Interviewer: The target is a DUF6678 family protein from Sphingomonadaceae, possibly a single domain of it: MVDLNNELEKARRAVRRDYAGSLMSSTKWRETLTILGAMEPTIRRVAVKFVDANAPQQMQLPWLSTPHDFADSLEVGPFPLLSIEWMEIPSLVRFPRPNNVPAEDYIQDVTAIRAALERLGKKLPLENTPTGLKIMGHIAAYNQPTDN

The starting antibody Fv, with heavy (HC) and light (LC) chains each numbered sequentially, is: VH: EVQLQQSGPELVQPGASVKISCKTSGYTFTINVIHWVKQSHGKSLEWIGGISPRSGRTSYKQSFKDKATLTVDKSSSTAYMELNSLTSEDSAVYYCATKNGEYWGQGTLVTVSA VL: DILLTQSPAILSVSPGERVSFSCRASQSIYSYLHWFQQRINGSPRLLIEYATKLASGIPSRFSGSGSGTDFTLTINSVESEDIADYYCQQRYNLPFTFGSGTKLEIK

In silico complex, binder last:
Amino acid sequence: MVDLNNELEKARRAVRRDYAGSLMSSTKWRETLTILGAMEPTIRRVAVKFVDANAPQQMQLPWLSTPHDFADSLEVGPFPLLSIEWMEIPSLVRFPRPNNVPAEDYIQDVTAIRAALERLGKKLPLENTPTGLKIMGHIAAYNQPTDN
Amino acid sequence: EVQLQQSGPELVQPGASVKISCKTSGYTFTINVIHWVKQSHGKSLEWIGGISPRSGRTSYKQSFKDKATLTVDKSSSTAYMELNSLTSEDSAVYYCATKNGEYWGQGTLVTVSA
Amino acid sequence: DILLTQSPAILSVSPGERVSFSCRASQSIYSYLHWFQQRINGSPRLLIEYATKLASGIPSRFSGSGSGTDFTLTINSVESEDIADYYCQQRYNLPFTFGSGTKLEIK
Repeated sequence: MVDLNNELEKARRAVRRDYAGSLMSSTKWRETLTILGAMEPTIRRVAVKFVDANAPQQMQLPWLSTPHDFADSLEVGPFPLLSIEWMEIPSLVRFPRPNNVPAEDYIQDVTAIRAALERLGKKLPLENTPTGLKIMGHIAAYNQPTDN
Repeated sequence: EVQLQQSGPELVQPGASVKISCKTSGYTFTINVIHWVKQSHGKSLEWIGGISPRSGRTSYKQSFKDKATLTVDKSSSTAYMELNSLTSEDSAVYYCATKNGEYWGQGTLVTVSA
Repeated sequence: DILLTQSPAILSVSPGERVSFSCRASQSIYSYLHWFQQRINGSPRLLIEYATKLASGIPSRFSGSGSGTDFTLTINSVESEDIADYYCQQRYNLPFTFGSGTKLEIK
């Protein structure tokens, strides 16, 4: 519990330092993750770029957790919703299989996913990419930060 | 201080099962995901899987999906790994660890003898 | 699965020498690489996280560098207590994987 408050404050400082504005509130993220978690077929992989990270983290779909402003994951544990710079849902996920069996190709229907998110009736910052559907959390700063 | 205390060594017969415990203490809140790692004698470390103590959700390396079962008991802050249908290839030291490996258990030696 | 190749398998150096350990990934893992030390009969010990960040309580003679596919752990001045096996681990994508390790010996 103490460490989660520290993680939230770290994320707030990074957002203020490095980003020009926020496109998603905790409420919008919670509604978004609720819809994504209920999708059929199941969303099995996403990429999440965290504030302060140099690259996206590949992970299973995070789930809503406590405290209210947090999601949870197996790859990184609990994290503040505002720490999501962006999340991408790839249209194709490849799972290697053992014993020379060809990899499993798993399709994530980003058209259906986008439609489900749009039915929320809120303006969500969605971007189609060549590889999937991206949900933008923050707008990157135009100028370099002065220091870490 | 944070500690991951594992159960003691196991000597078992082929075909049996074993359940290894990993009791956490200290800064236990910061240990939300527990990973399990296998180290066969003279070989590298191999990730088995992980479990979120808060939700009980798990992920396994494909090769361990039918071999290992990860569980938690939130009330005792203890994680468990059960290995089933043991063979000599399962003889190894097994570790529990925090998410980035900040803290590790002392290891549990499992020896499977015919 | 992301393969991590560590080289060489064994490093043999004198006390006080600078030594470097190599870890190469089969695909870009950006900076999602961690380094561990394992002394004989011991558990792994985190040395470096995210390629370059020194873990808590680790002496400053240890450092990490690299990104993408090529990573290096360096001990600036080797001490006798550094006799151990050294492993890299990627945590970019499941399943998480380790390198095969490099054994450090002191002459």

Designer: All structures and effects on binding here are computed predictions, with no experimental test behind them.

Interviewer: The first candidate is LC Ser31Asp, in CDR-L1, where the serine only grazes target Asn54. What happens?

Designer: It ranks higher and becomes the working design. The aspartate hydrogen-bonds to Asn54, probably because its carboxylate reaches farther than the serine hydroxyl. Elsewhere, HC Ser55 gains a hydrogen bond to target Trp63, and LC Asn93 and Leu94 bond to target Arg45.

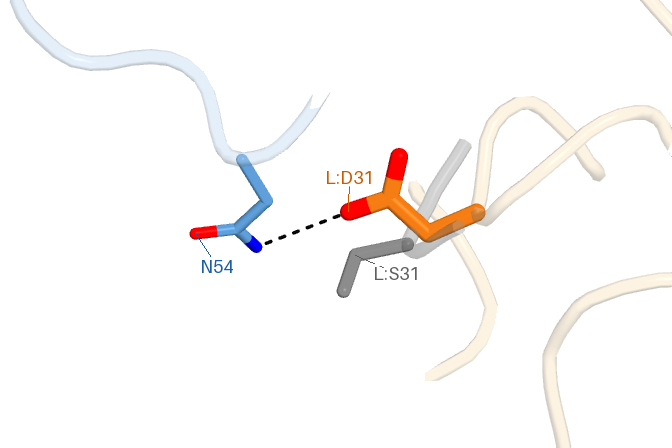
LC Ser31Asp beside target Asn54, with the old side chain gray, the new one orange and the target blue. Only one of the repeated predictions is pictured each time, with dashes for its possible hydrogen bonds; the discussion ignores those that don't recur across predictions.

Interviewer: In CDR-H2, HC Arg54 hydrogen-bonds to target Ser65 and the backbone of Thr66. What about Arg54Tyr?

Designer: The ranking is about the same, so arginine stays. Tyrosine keeps the backbone bond and lies against target Leu4, Ser65, Thr66, Asp72 and Pro78. That packing may just offset losing the Ser65 bond and the contact between HC Ser52 and target Trp63.

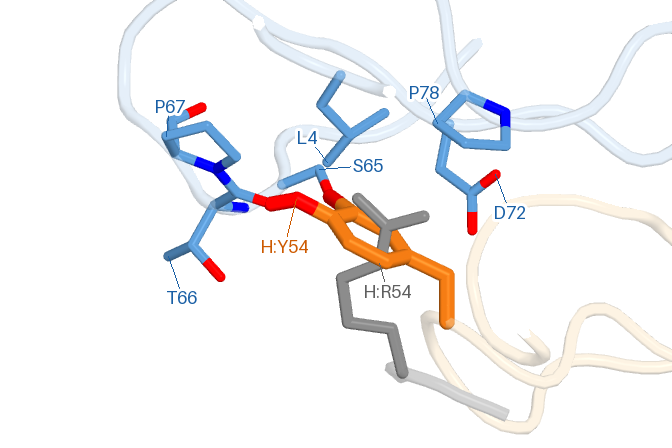
HC Arg54Tyr among target Leu4, Ser65, Thr66, Pro67, Asp72 and Pro78.

Interviewer: LC Tyr92, in CDR-L3, packs and hydrogen-bonds with target Gln58, while its backbone bonds to Gln57. How does Tyr92Asn fare?

Designer: It ranks far lower. Asparagine retains the backbone bond and some packing, but the hydrogen bond to Gln58 disappears. A small amide probably cannot replace the broad surface of the ring.

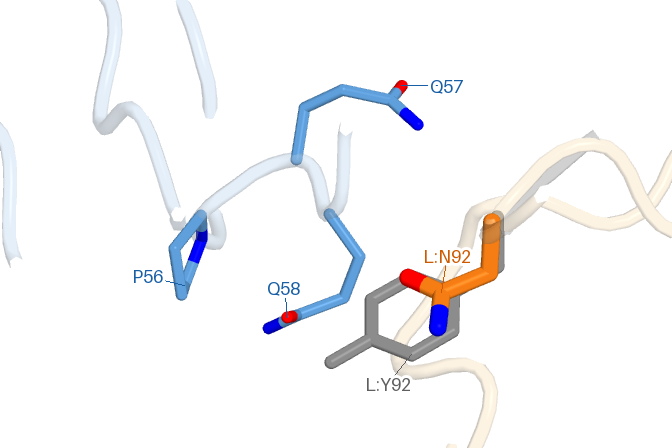
LC Tyr92Asn with target Pro56, Gln57 and Gln58.

Interviewer: Next is HC Lys99Trp, in CDR-H3. The lysine lightly brushes target Val2, Val76 and Gly77.

Designer: That candidate falls far below the working design. Tryptophan packs against those same residues, and new bonds form to the backbone of target Met1 and Leu74. However, HC Ser52, Arg54 and Ser55 lose hydrogen bonds to target Asp72, Thr66 and Trp63, respectively. The rigid ring may shift the heavy chain at the expense of CDR-H2.

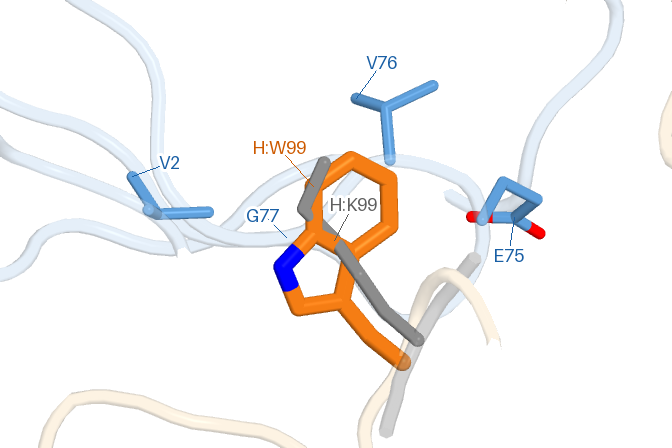
HC Lys99Trp near target Val2, Glu75, Val76 and Gly77.

Interviewer: LC Tyr30 rests on target Ala55. What does Tyr30Arg do?

Designer: It also ranks much lower. Arginine touches both Ala55 and Pro56, and the backbone bond from LC Tyr92 to target Gln57 goes, though LC Tyr32 gains a bond to that residue's backbone. These contacts hardly explain the size of the drop. Perhaps a ring suits this nonpolar patch better than a flexible, charged chain.

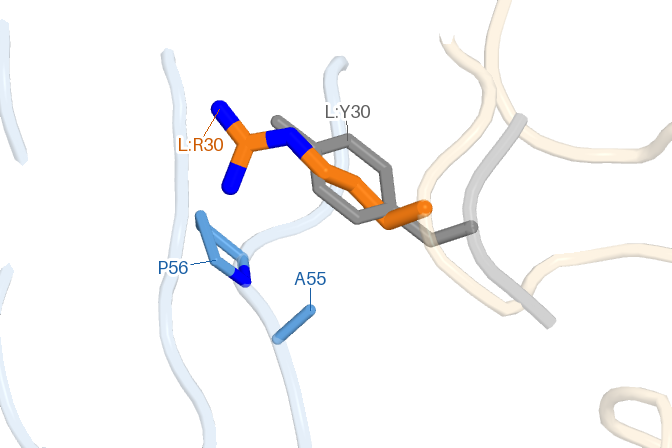
LC Tyr30Arg against target Ala55 and Pro56.

Interviewer: Back in CDR-L3, LC Asn93 hydrogen-bonds to target Arg45 and leans on Gln58. And Asn93Ser?

Designer: This one ranks far higher and joins LC Asp31 in the working design. Serine gives up Arg45 and hydrogen-bonds to Gln58 instead, while LC Tyr92 swaps its backbone bond to target Gln57 for packing. The shorter side chain may let the loop settle against this target strand. HC Arg54 and Ser55 each lose a hydrogen bond, so such losses alone need not sink a candidate.

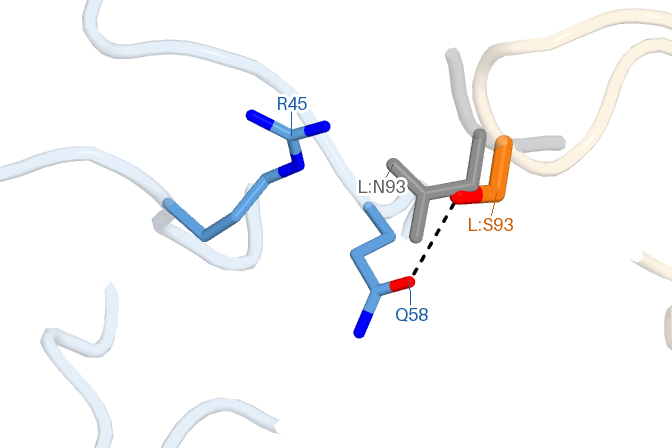
LC Asn93Ser with target Arg45 and Gln58.

Interviewer: LC Tyr32 covers target Ala55, Pro56 and Gln57 and hydrogen-bonds to the Ala55 backbone. What comes of Tyr32Asp?

Designer: A much lower rank, and the complex cannot be modeled reliably, so there are no new contacts to describe. Aspartate is presumably too short and too polar to cover that stretch.

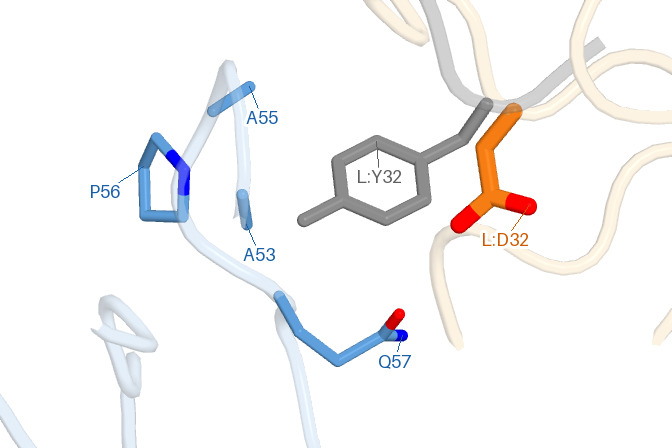
LC Tyr32Asp with target Ala53, Ala55, Pro56 and Gln57.

Interviewer: In CDR-H1, HC Ile31 sits against target Val2 and Leu4. The mutation is Ile31Asp.

Designer: The candidate ranks higher, and the mutation is carried forward. Aspartate still touches Leu4 but lies near the like charge of target Asp3, so its own contacts don't explain the gain. HC Asn32 and Thr98 now pack against target Met1, and HC Arg54 recovers its bond to the target's Thr66 backbone. Replacing the branched, greasy side chain may let the target's N-terminus settle differently.

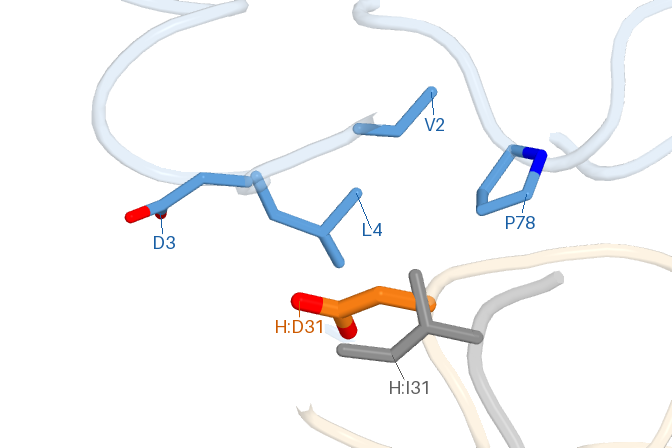
HC Ile31Asp near target Val2, Asp3, Leu4 and Pro78.

Interviewer: Nearby, HC Val33 contacts target Leu74. How about Val33Ile?

Designer: The rank hardly moves, and valine remains. Isoleucine also reaches target Gly77, but HC Ser59 and LC Leu94 lose their contacts with target Gln60. Gains and losses appear to cancel.

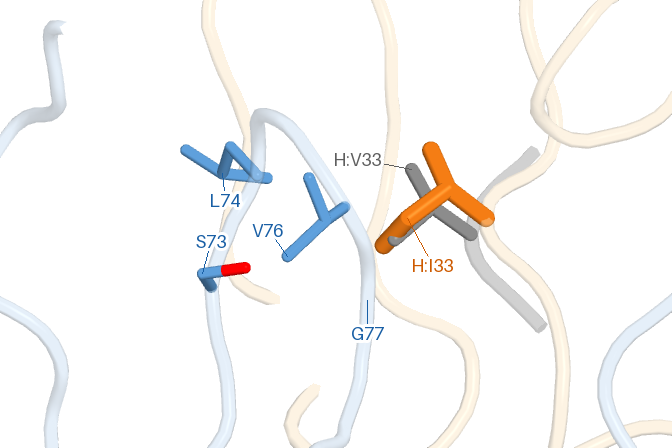
HC Val33Ile with target Ser73, Leu74, Val76 and Gly77.

Interviewer: HC Gly50, in CDR-H2, has only a glancing contact with target Leu74. What does Gly50Asp give?

Designer: It ranks far lower, with no dependable binding arrangement predicted. There is probably little room here, and a carboxylate buried beside leucine would be costly.

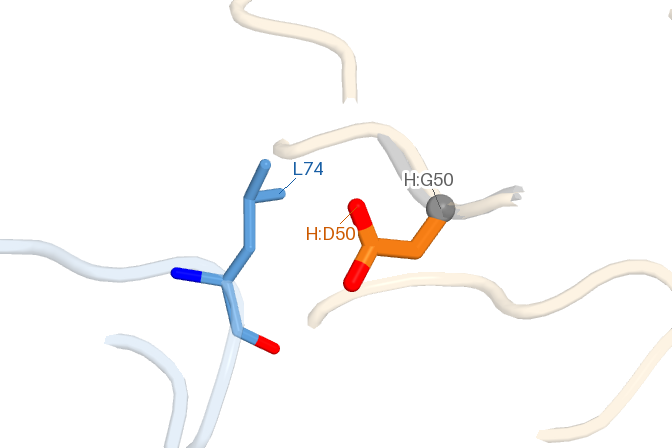
HC Gly50Asp, laid onto the working design's pose, beside target Leu74.

Interviewer: Its neighbor HC Ile51 also just skims target Leu74. And Ile51Val?

Designer: It ranks level with the working design, which keeps isoleucine. Valine is equally marginal to Leu74, suggesting this side chain contributes little directly.

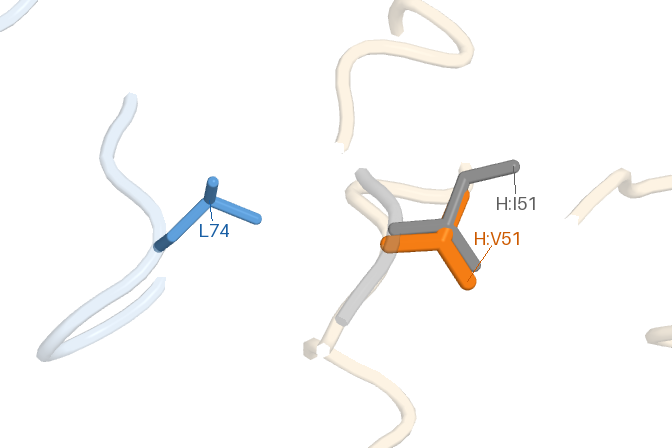
HC Ile51Val and target Leu74.

Interviewer: HC Asp31 touches target Leu4 and sits close to Asp3. What if it is neutralized, with Asp31Asn?

Designer: The rank is essentially unchanged, so aspartate stays. Asparagine packs with target Val2 and Leu4 and bonds to the Val2 backbone, while HC Glu102 loses its bond to target Met1. The negative charge seems neither necessary nor very costly.

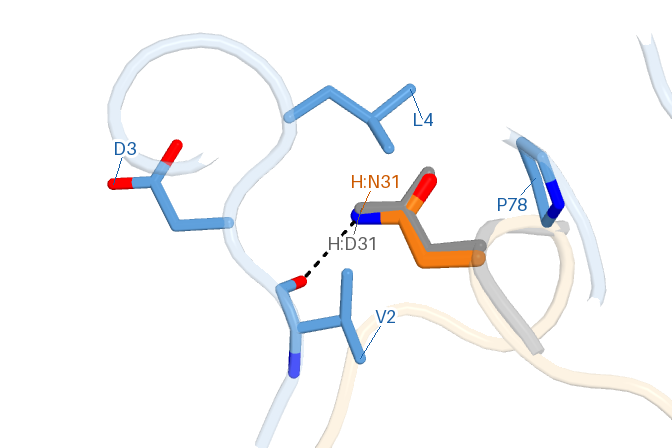
HC Asp31Asn near target Val2, Asp3, Leu4 and Pro78.

Interviewer: Returning to HC Val33 and its contact with target Leu74, how does Val33Leu compare?

Designer: It ranks neither higher nor lower and is not adopted. Leucine spreads across target Leu74, Glu75, Val76 and Gly77, but HC Ser59 loses its bond to target Gln60 and LC Ser93 its packing on Gln58. As with isoleucine, extra reach seems to be paid for elsewhere.

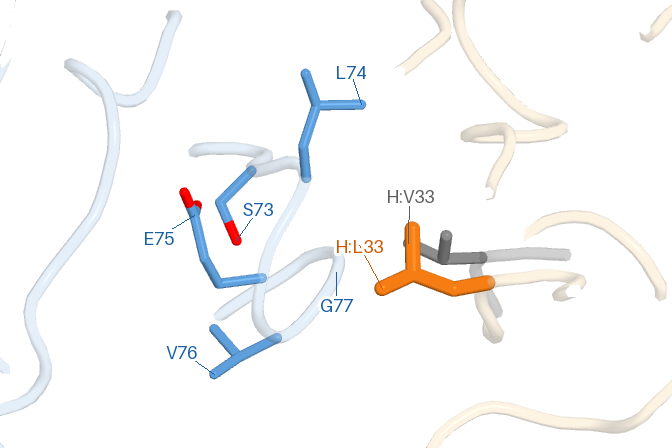
HC Val33Leu alongside target Ser73, Leu74, Glu75, Val76 and Gly77.

Interviewer: And HC Asp31Glu, lengthening the acid that sits by target Asp3 and Leu4?

Designer: Again the rank holds steady, and aspartate is retained. Glutamate keeps both the Leu4 contact and the proximity to Asp3. With aspartate, asparagine and glutamate ranking alike, polarity probably matters more here than charge or exact length.

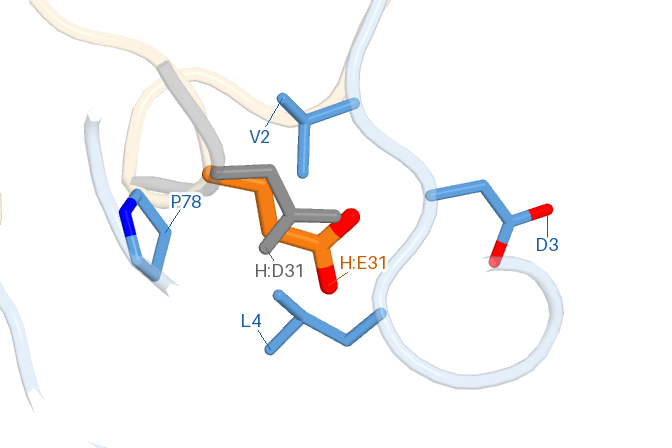
HC Asp31Glu near target Val2, Asp3, Leu4 and Pro78.

Interviewer: Which design comes out best overall?

Designer: The one with LC Ser31Asp/Asn93Ser and HC Ile31Asp. It ranks far higher than the start, and its interface is predicted with confidence. Its sequence is: VH: EVQLQQSGPELVQPGASVKISCKTSGYTFTDNVIHWVKQSHGKSLEWIGGISPRSGRTSYKQSFKDKATLTVDKSSSTAYMELNSLTSEDSAVYYCATKNGEYWGQGTLVTVSA VL: DILLTQSPAILSVSPGERVSFSCRASQSIYDYLHWFQQRINGSPRLLIEYATKLASGIPSRFSGSGSGTDFTLTINSVESEDIADYYCQQRYSLPFTFGSGTKLEIK

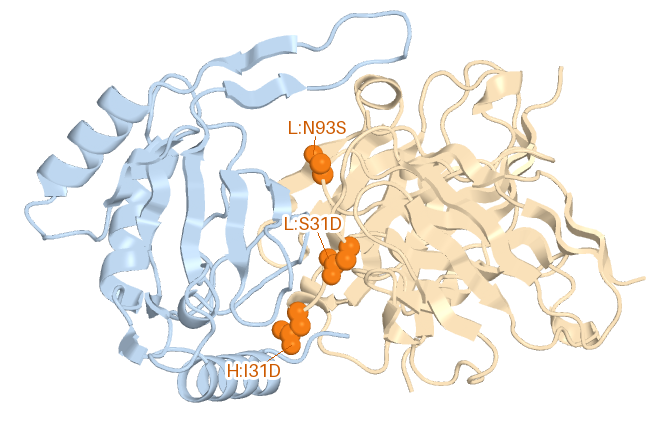
The final complex, with the target pale blue, the antibody pale orange and the mutated side chains as orange spheres.

Interviewer: So what does this target want from a binder?

Designer: Along target Asn54 to Gln58, the predictions favor tyrosines at LC positions 30, 32 and 92, with short hydrogen-bonding partners beside them: LC Asp31 for Asn54 and LC Ser93 for Gln58. LC Leu94 and Phe96, never varied, pack against target Glu75.

On the heavy chain, they favor a polar residue at position 31, near the target's N-terminus, and accept valine, isoleucine or leucine at position 33, against target Leu74. CDR-H2 engages target Gln60, Trp63, Thr66 and Asp72, with arginine or tyrosine serving at HC position 54.

The predictions argue against trading those light-chain rings for charged or small polar side chains, putting an acid at HC Gly50, or forcing a bulky ring in at HC Lys99. Extra packing alone does not reliably raise the rank.